The target is an Imm63 family immunity protein from Hyphomicrobiales.

Target sequence: MHSLLKNIEMAYIEYAAKWNQSDITFPFGTTPTGDGGRHIEISADGKMALVGTDRSLETTRQDTYSLNELLYWIFSAQAESRGWKYELAHRHPNEDPRRVVFSKALEEIGKLNPNWRERMKCEQEEILRKHPFNDGSRI

Starting binder: QFLKFMSIKEANQMYKYLKERIKEVQKINGSSDEEEIKEEIAEFLESYSPEMAKLFKKYYLGE

A model of the two together, with the target as the first chain:
């Protein structure tokens, strides 16, 4: 039933409004884009999936029955994009760029949901455990 | 896993950003060919997003 799609769209808009943006729309269509972008698929049993395609090939699929999980996937990606845009505008060339990016992404997602902030923090800590900050890196 | 890009346009912006940062290494080391720069970007992306690394390798390294 497509009422779940309306619920997803409304929940998205409510969270995204916390970033004080105008003209908020749900960013995913229901048909493949073919350009590396993603679309949403909703099964009759309520499973929601974000599906990436490249031309005619499915390249990624993440599915869940949880609206909170789906929204986290969407907003964590957007928070991280905000982090990269911020780092580009406030470059620290003698530092690992992840220092600024990770910090800004946590700030941005925390504006939406503090539980999501804590989750992202844990995910960043796991990345850093495997790949510690390296200010001598040439990226 | 972070879902970082909605489109190829955002991936292209990331490539430009990382390429400019790596050119700072070129100045320090003299010169590097384009393929070495791409390999360094791919290696960095593994520490950040394996799926972005896979996409980058496919589009920019011919894999």
């Amino acid at each position: 039933m497509h009422s779940l799609l309306k619920n997803i769209e409304m929940a998205y808009i409510e969270y995204a409004a916390k970033w004080n943006q105008s003209d908020i729309t749900f960013p995913f269509g229901t048909t493949p884009t073919g350009d590396g972008g993603r679309h949403i698929e909703i099964s009759a049993d309520g499973k929601m999936a974000l599906v990436g395609t490249d031309r005619s090939l499915e390249t990624t699929r993440q599915d869940t029955y949880s609206l909170n999980e789906l929204l986290y996937w969407i907003f964590s990606a957007q928070a991280e994009s905000r982090g990269w845009k911020y780092e580009l505008a406030h470059r620290h060339p003698n530092e690992d760029p992840r220092r600024v990016v990770f910090s800004k992404a946590l700030e941005e997602i925390g504006k939406l949901n503090p539980n999501w902030r804590e989750r992202m923090k844990c995910e960043q800590e796991e990345i850093l455990r495997k790949h510690p900050f390296n200010d001598g890196s040439r990226i | 896993q972070f879902l970082k890009f909605m489109s190829i346009k955002e991936a292209n912006q990331m490539y430009k950003y990382l390429k400019e940062r790596i050119k700072e290494v070129q100045k320090i080391n003299g010169s590097s060919d384009e393929e070495e720069i791409k390999e360094e970007i791919a290696e960095f992306l593994e520490s950040y997003s394996p799926e972005m690394a896979k996409l980058f390798k496919k589009y920019y390294l011919g894999e």

All structures and outcomes described here were computed rather than measured, and real binding may differ.

## Variant 1: F44→L and E46→W

With F44→L and E46→W introduced into the binder, predicted binding weakened. In the template, the starting design, F44 on the second helix lay against target W84, P97, R98 and I139, while E46 only grazed target H131. The variant could not be placed reliably. Leucine may have underfilled the space held by the aromatic ring, although the bulky tryptophan could also have been responsible.

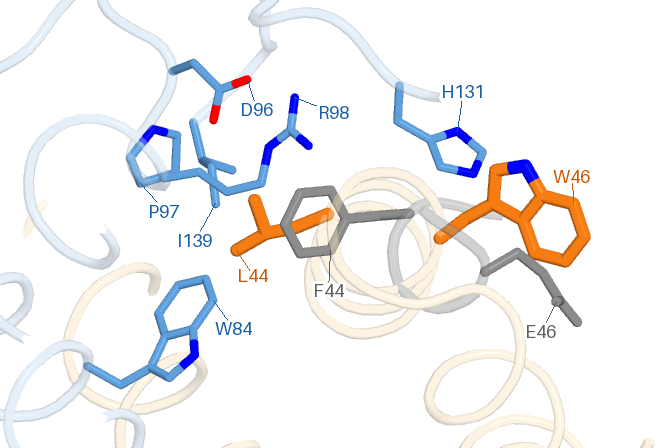
F44→L and E46→W near target W84, P97, R98 and H131, with old side chains gray, new ones orange and target residues blue. These views use one predicted model apiece and draw its polar contacts as dashes; a bond that most other predictions lack is treated as absent in the text.

## Variant 2: Y17→F and S47→V

Trying Y17→F with S47→V lowered binding, per the model. Y17, on the first helix, had rested on target W84 and L88 and hydrogen-bonded to E87, and S47 had touched target H131. No dependable pose emerged. Phenylalanine lacks the hydroxyl for that hydrogen bond, and branched valine suits helices poorly, so either mutation might have contributed.

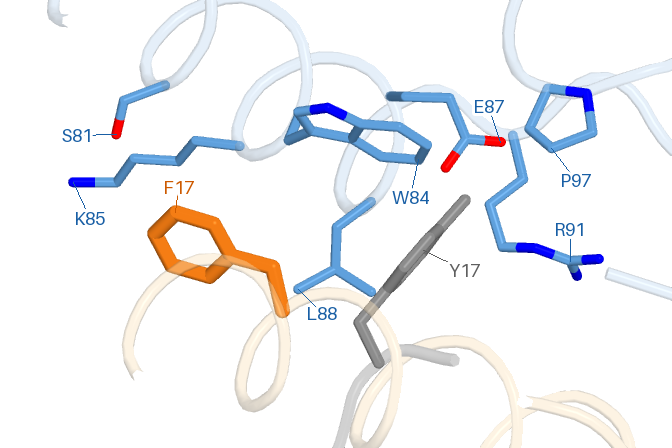
Y17→F beside target W84, E87 and L88.

## Variant 3: F2→W and R21→L

Predicted affinity for the F2→W, R21→L variant went down. F2, in the opening loop, had leaned on target E80. R21 had formed a salt bridge with target E87, hydrogen-bonded to the I139 backbone and packed against R91, P97 and I139. Leucine can supply neither polar interaction, a plausible reason for the uncertain placement, though its effect was not separated from that of W2.

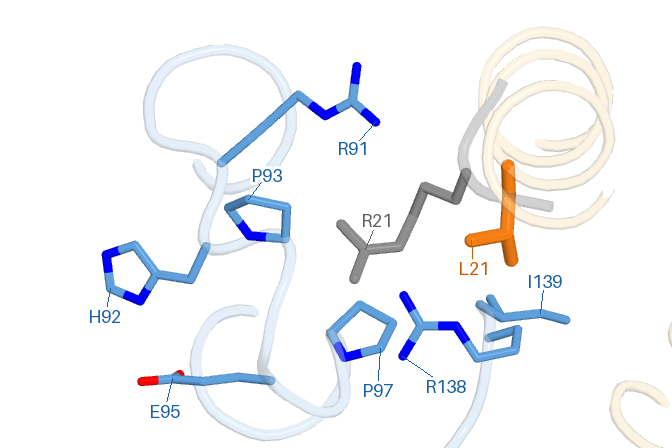
R21→L, overlaid on the template's pose, near target R91, P97 and I139.

## Variant 4: L3→H and M14→E

Modeling suggested that, upon L3→H and M14→E, the binder lost affinity. L3 had no consistent target contact, whereas M14 lay against target W84. The new pose was unresolved. Putting a carboxylate where a nonpolar side chain had covered tryptophan may have been costly, but the histidine could not be excluded.

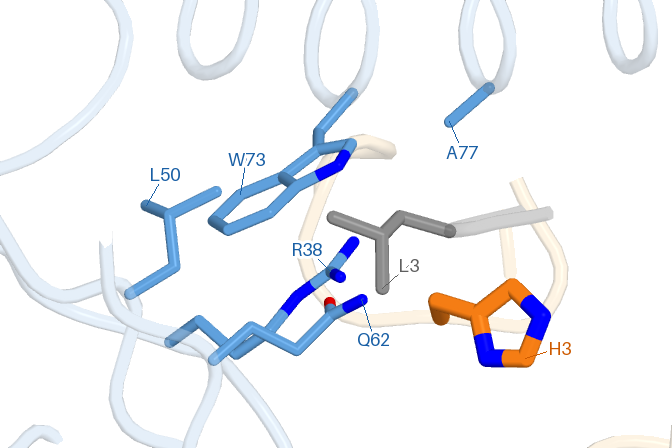
L3→H, overlaid on the template's pose, near target R38, Q62 and W73.

## Variant 5: Y17→H and E20→T

Once Y17→H and E20→T were introduced, expected binding weakened, and the model found no convincing arrangement. Histidine is shorter and more polar than tyrosine, so it may have failed both to cover target W84 and L88 and to reach E87. Binder E20 had made no lasting contact, but threonine there could have destabilized the first helix.

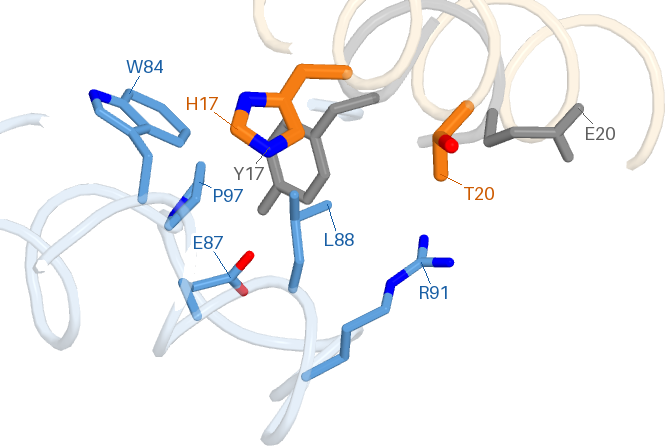
Y17→H and E20→T, overlaid on the template's pose, near target W84, E87 and L88.

## Variant 6: Y17→F and E46→N

Pairing Y17→F with E46→N reduced modeled binding and left the pose uncertain. E46 had only brushed target H131. Every replacement of Y17 had accompanied a loss, consistent with a role for its hydroxyl's bond to target E87, although none was tested alone.

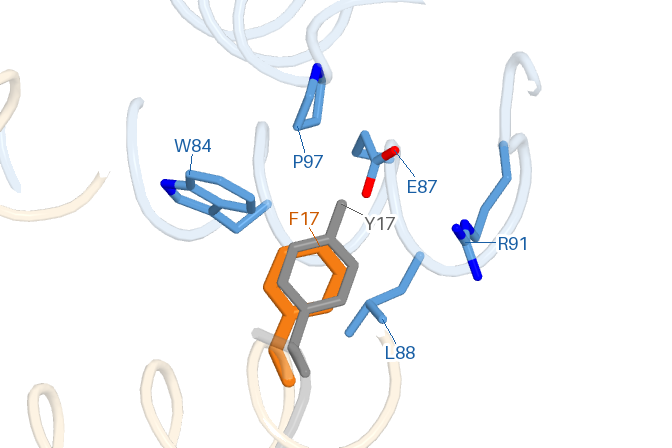
Y17→F beside target W84, E87, L88 and R91.

## Variant 7: R21→N and F44→Y

Predicted affinity for the R21→N, F44→Y variant fell, with no trustworthy pose. Both original residues had packed against target P97 and I139. Asparagine lacks the reach and charge behind arginine's salt bridge to target E87, while tyrosine adds a hydroxyl that might not have fitted beside target W84. Either could explain the loss.

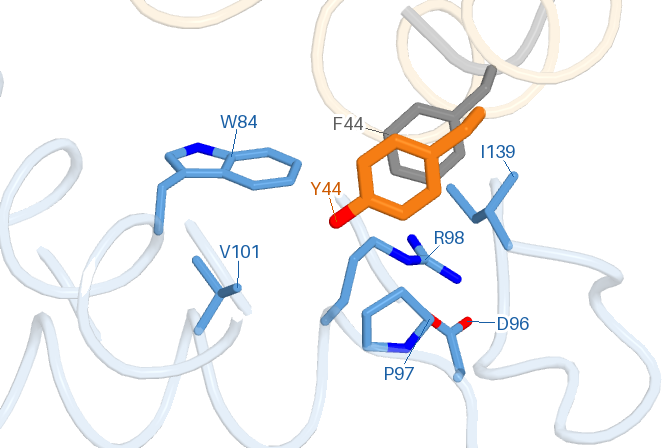
F44→Y among target W84, P97, R98 and I139.

## Variant 8: E24→R and K58→E

Modeling suggested that E24→R with K58→E cost the binder affinity. E24 had formed a salt bridge with target R91, and K58, on the third helix, had lightly touched target D54. Each reversal would bring like charges together, which may be why the variant had no settled position.

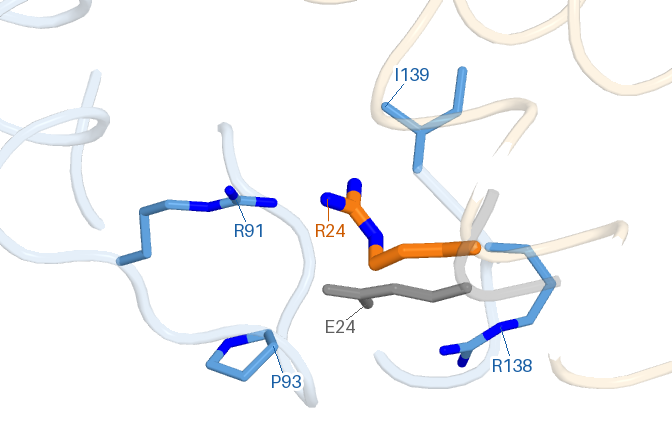
E24→R, overlaid on the template's pose, near target R91 and R138.

## Variant 9: V25→I and Y59→R

When V25→I and Y59→R were introduced, predicted binding weakened. V25 had packed against target R138, and Y59 had hydrogen-bonded to target D54. Isoleucine is a modest enlargement and arginine could in principle pair with aspartate, yet no reliable complex resulted. The contacts did not explain this loss.

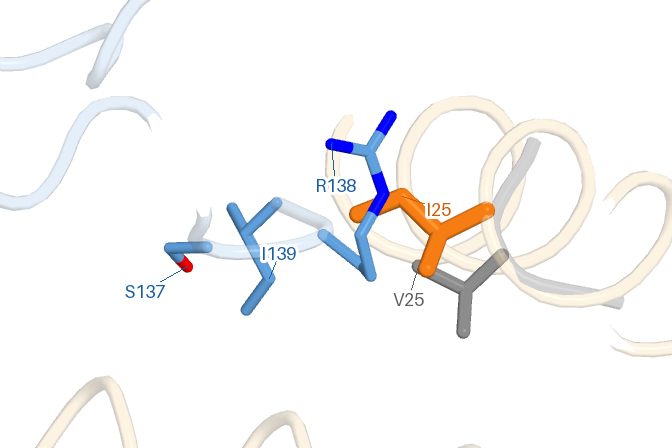
V25→I, overlaid on the template's pose, near target R138 and I139.

## Variant 10: Q26→R and L55→M

Trying Q26→R with L55→M raised binding greatly, per the model. Neither original residue had touched the target consistently. R26, on the first helix, now lay along target R138 and hydrogen-bonded to its backbone, while M55 grazed target T60. Arginines can stack despite their shared charge, and the backbone bond may have offset the repulsion.

Elsewhere, binder R21 gained a hydrogen bond to the target H92 backbone, binder E24 packed against target R91, and binder Y59 lost its bond to target D54. R26 looked the likelier contributor, but neither mutation was isolated. Both were carried into the new template.

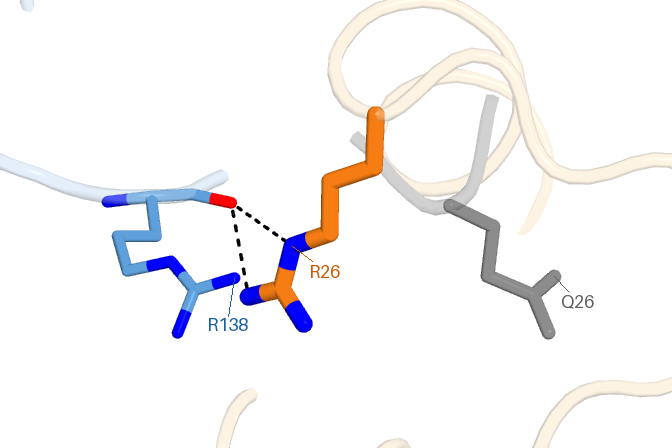
Q26→R beside target R138, with the old and new binders superposed.

## Variant 11: L3→N and K4→R

Predicted affinity for the L3→N, K4→R variant dropped sharply, and its pose was undetermined. In the updated template, L3 nestled against target R38, Q62, W73 and A77, while K4 packed on Q62 and hydrogen-bonded to it through the binder's backbone. Arginine preserves the charge and backbone of lysine, so losing leucine's nonpolar packing seemed the more probable cause.

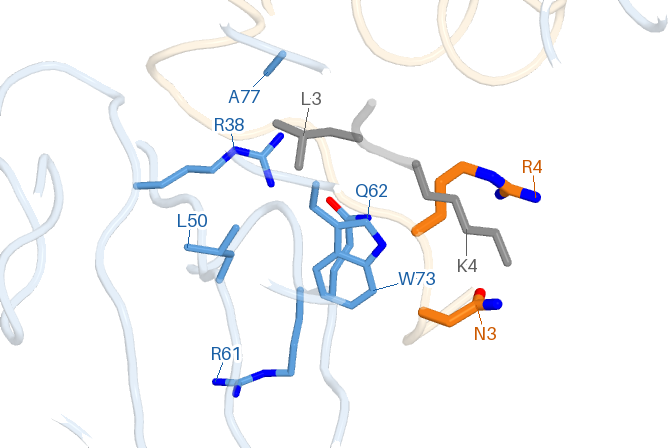
L3→N and K4→R, overlaid on the template's pose, near target R38, Q62 and W73.

## Variant 12: M6→L

Modeling suggested that, upon M6→L alone, the binder lost much of its affinity. M6, in the opening loop, had skimmed target R38 and T60, and leucine skimmed only T60. Farther away, binder R21 lost its hydrogen bonds to the backbone of target H92 and E95. The small local change did not account for so large an effect, though leucine may have shifted how the binder sat.

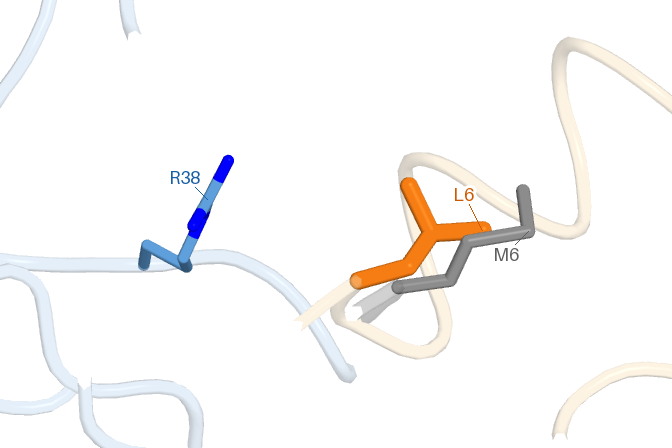
M6→L beside target R38.

## Variant 13: F5→N and M6→L

With F5→N and M6→L introduced together, expected binding weakened severely. N5 kept the backbone hydrogen bond from position 5 to target R38 but packed on Q62 instead of T60. L6 lightly touched target R38 and T60, and binder R21 again lost its bond to the target H92 backbone. Because M6→L alone had produced a large loss, the asparagine's share was unclear.

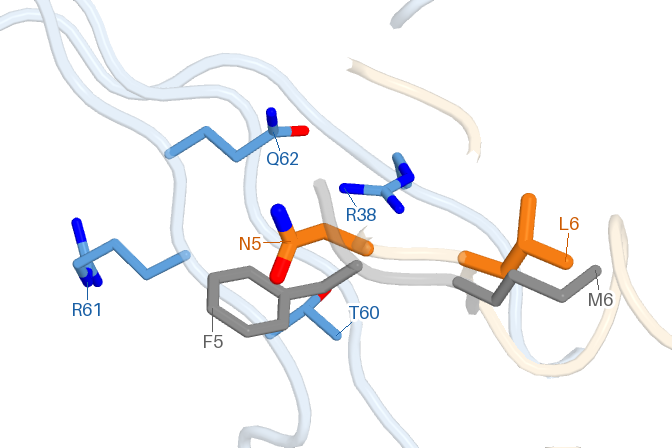
F5→N and M6→L near target R38, T60 and Q62.

## Variant 14: F2→N and F5→N

Trying F2→N with F5→N cut modeled binding steeply. F2 had rested against target S76 and E80, and F5 against T60. Exchanging both rings for small polar amides probably stripped the opening loop of useful packing surface, and the binder could no longer be positioned with confidence.

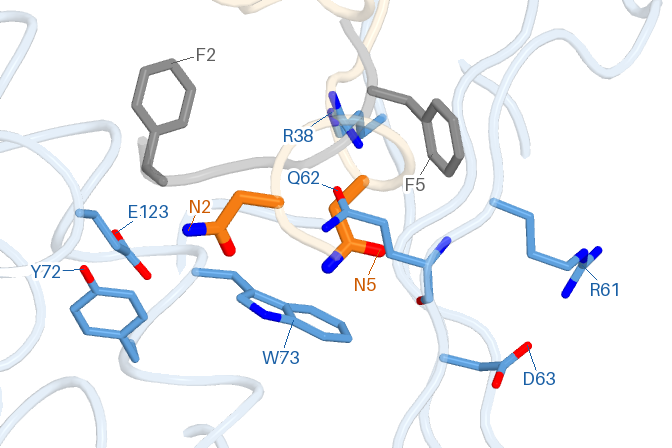
F2→N and F5→N, overlaid on the template's pose, near target R38, Q62 and W73.

## Variant 15: F5→L

Predicted affinity for the F5→L variant went up. L5 kept the backbone hydrogen bond to target R38 and the packing on T60, and added contact with Q62. Binder Y59 also gained packing against target T59. This single mutation showed that position 5 did not need a ring, and a smaller nonpolar side chain apparently fitted the target's strand better. The variant became the template.

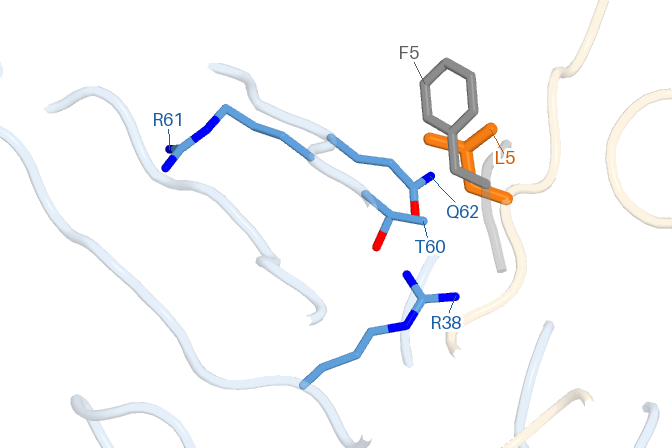
F5→L beside target R38, T60 and Q62.

## Variant 16: E46→H and Y59→P

Modeling suggested that E46→H with Y59→P caused a large loss of affinity, with no credible pose. E46 had hydrogen-bonded to target H131 through its own backbone, which histidine could in principle also do. Binder Y59 had packed against and hydrogen-bonded to target T59. Proline removes that ring and hydroxyl and tends to break helices, making it the stronger suspect.

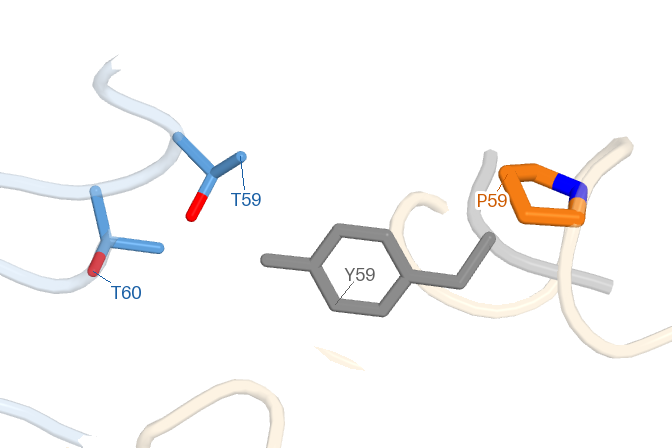
Y59→P, overlaid on the template's pose, near target T59 and T60.

## Variant 17: M6→S and I8→V

When M6→S and I8→V were introduced, predicted binding improved. S6 only grazed target T60. V8, early in the first helix, kept isoleucine's backbone-to-backbone hydrogen bond with target G36 and its packing on D54, but no longer packed on G36.

Nearby, binder S7 gained contact with target G37, and binder Y59 moved its hydrogen bond from target T59 to D54, packing there too. Binder L5 lost its backbone bond to target R38, and binder E24 its packing on target R91. The smaller side chains may have let this segment settle against the target's glycine-rich loop, though neither could be credited alone. Both were kept in the template.

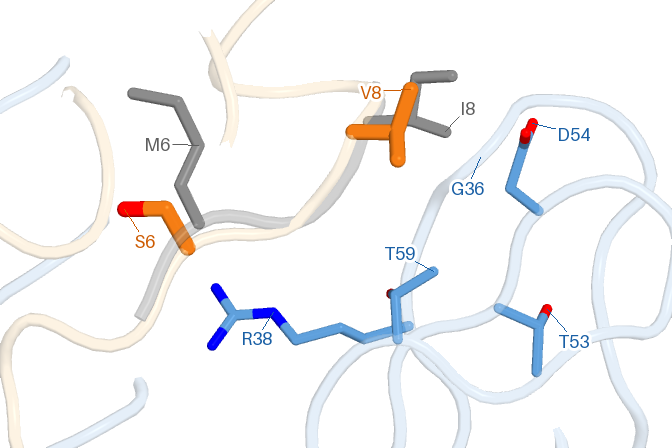
M6→S and I8→V near target G36, R38 and D54.

## Variant 18: Y48→D and Y59→T

Trying Y48→D with Y59→T lowered binding drastically, per the model, and gave no reliable pose. Y48, on the second helix, had hydrogen-bonded to target E80 and W84 and packed against W84, R98 and F102. Aspartate would remove that packing and put negative charge near E80. Threonine was probably too short to preserve Y59's contacts with target D54, so both mutations may have mattered.

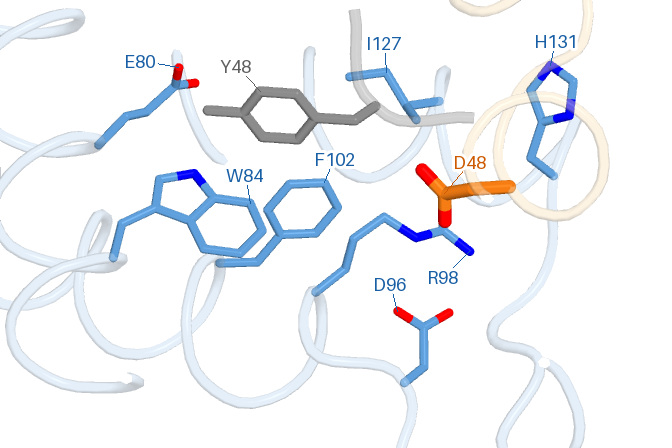
Y48→D, overlaid on the template's pose, near target E80, W84, R98 and F102.

## What the predictions favor

The best design was variant 17, carrying F5→L, M6→S, I8→V, Q26→R and L55→M. It had a confidently modeled interface and was predicted to bind far better than the starting design.

Final binder: QFLKLSSVKEANQMYKYLKERIKEVRKINGSSDEEEIKEEIAEFLESYSPEMAKMFKKYYLGE

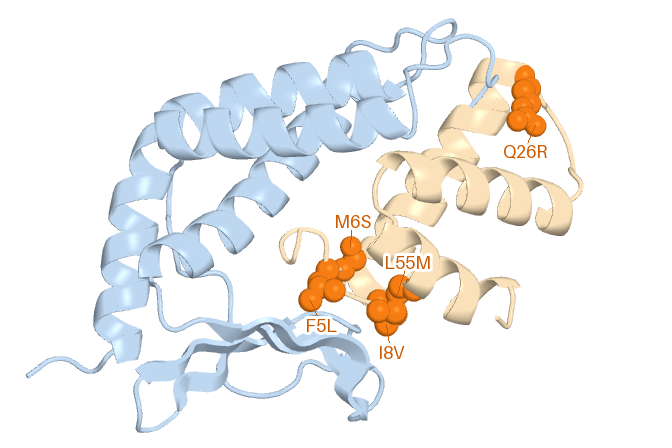
The final complex, with the target pale blue, the binder pale orange and side chains that differ from the start shown as orange spheres.

The predictions favored a nonpolar core around target W84, P97, R98 and F102, supplied by binder M14, L18, F44 and Y48, whose hydroxyl also reached target E80. Beside it, they favored long charged side chains: binder R21 for target E87 and nearby backbone, E24 for target R91, and R26 along target R138. Binder I22 and V25 added nonpolar packing on target I139 and R138. Binder Y17 was best left alone, although it was not among the final contacts.

Near the binder's N-terminus, the predictions favored leucine at 5 and the small pair S6 and V8, with backbone bonding to target G36. Binder K4, K9 and E10 complemented the charges of target E80, D35 and R38, and a tyrosine at binder position 59 reached target D54.

The clearest thing to avoid was leucine at position 6. The predictions also disfavored making the nonpolar contacts polar, shortening R21, reversing charges and placing proline in the third helix, but those lessons came from paired mutations and are less certain.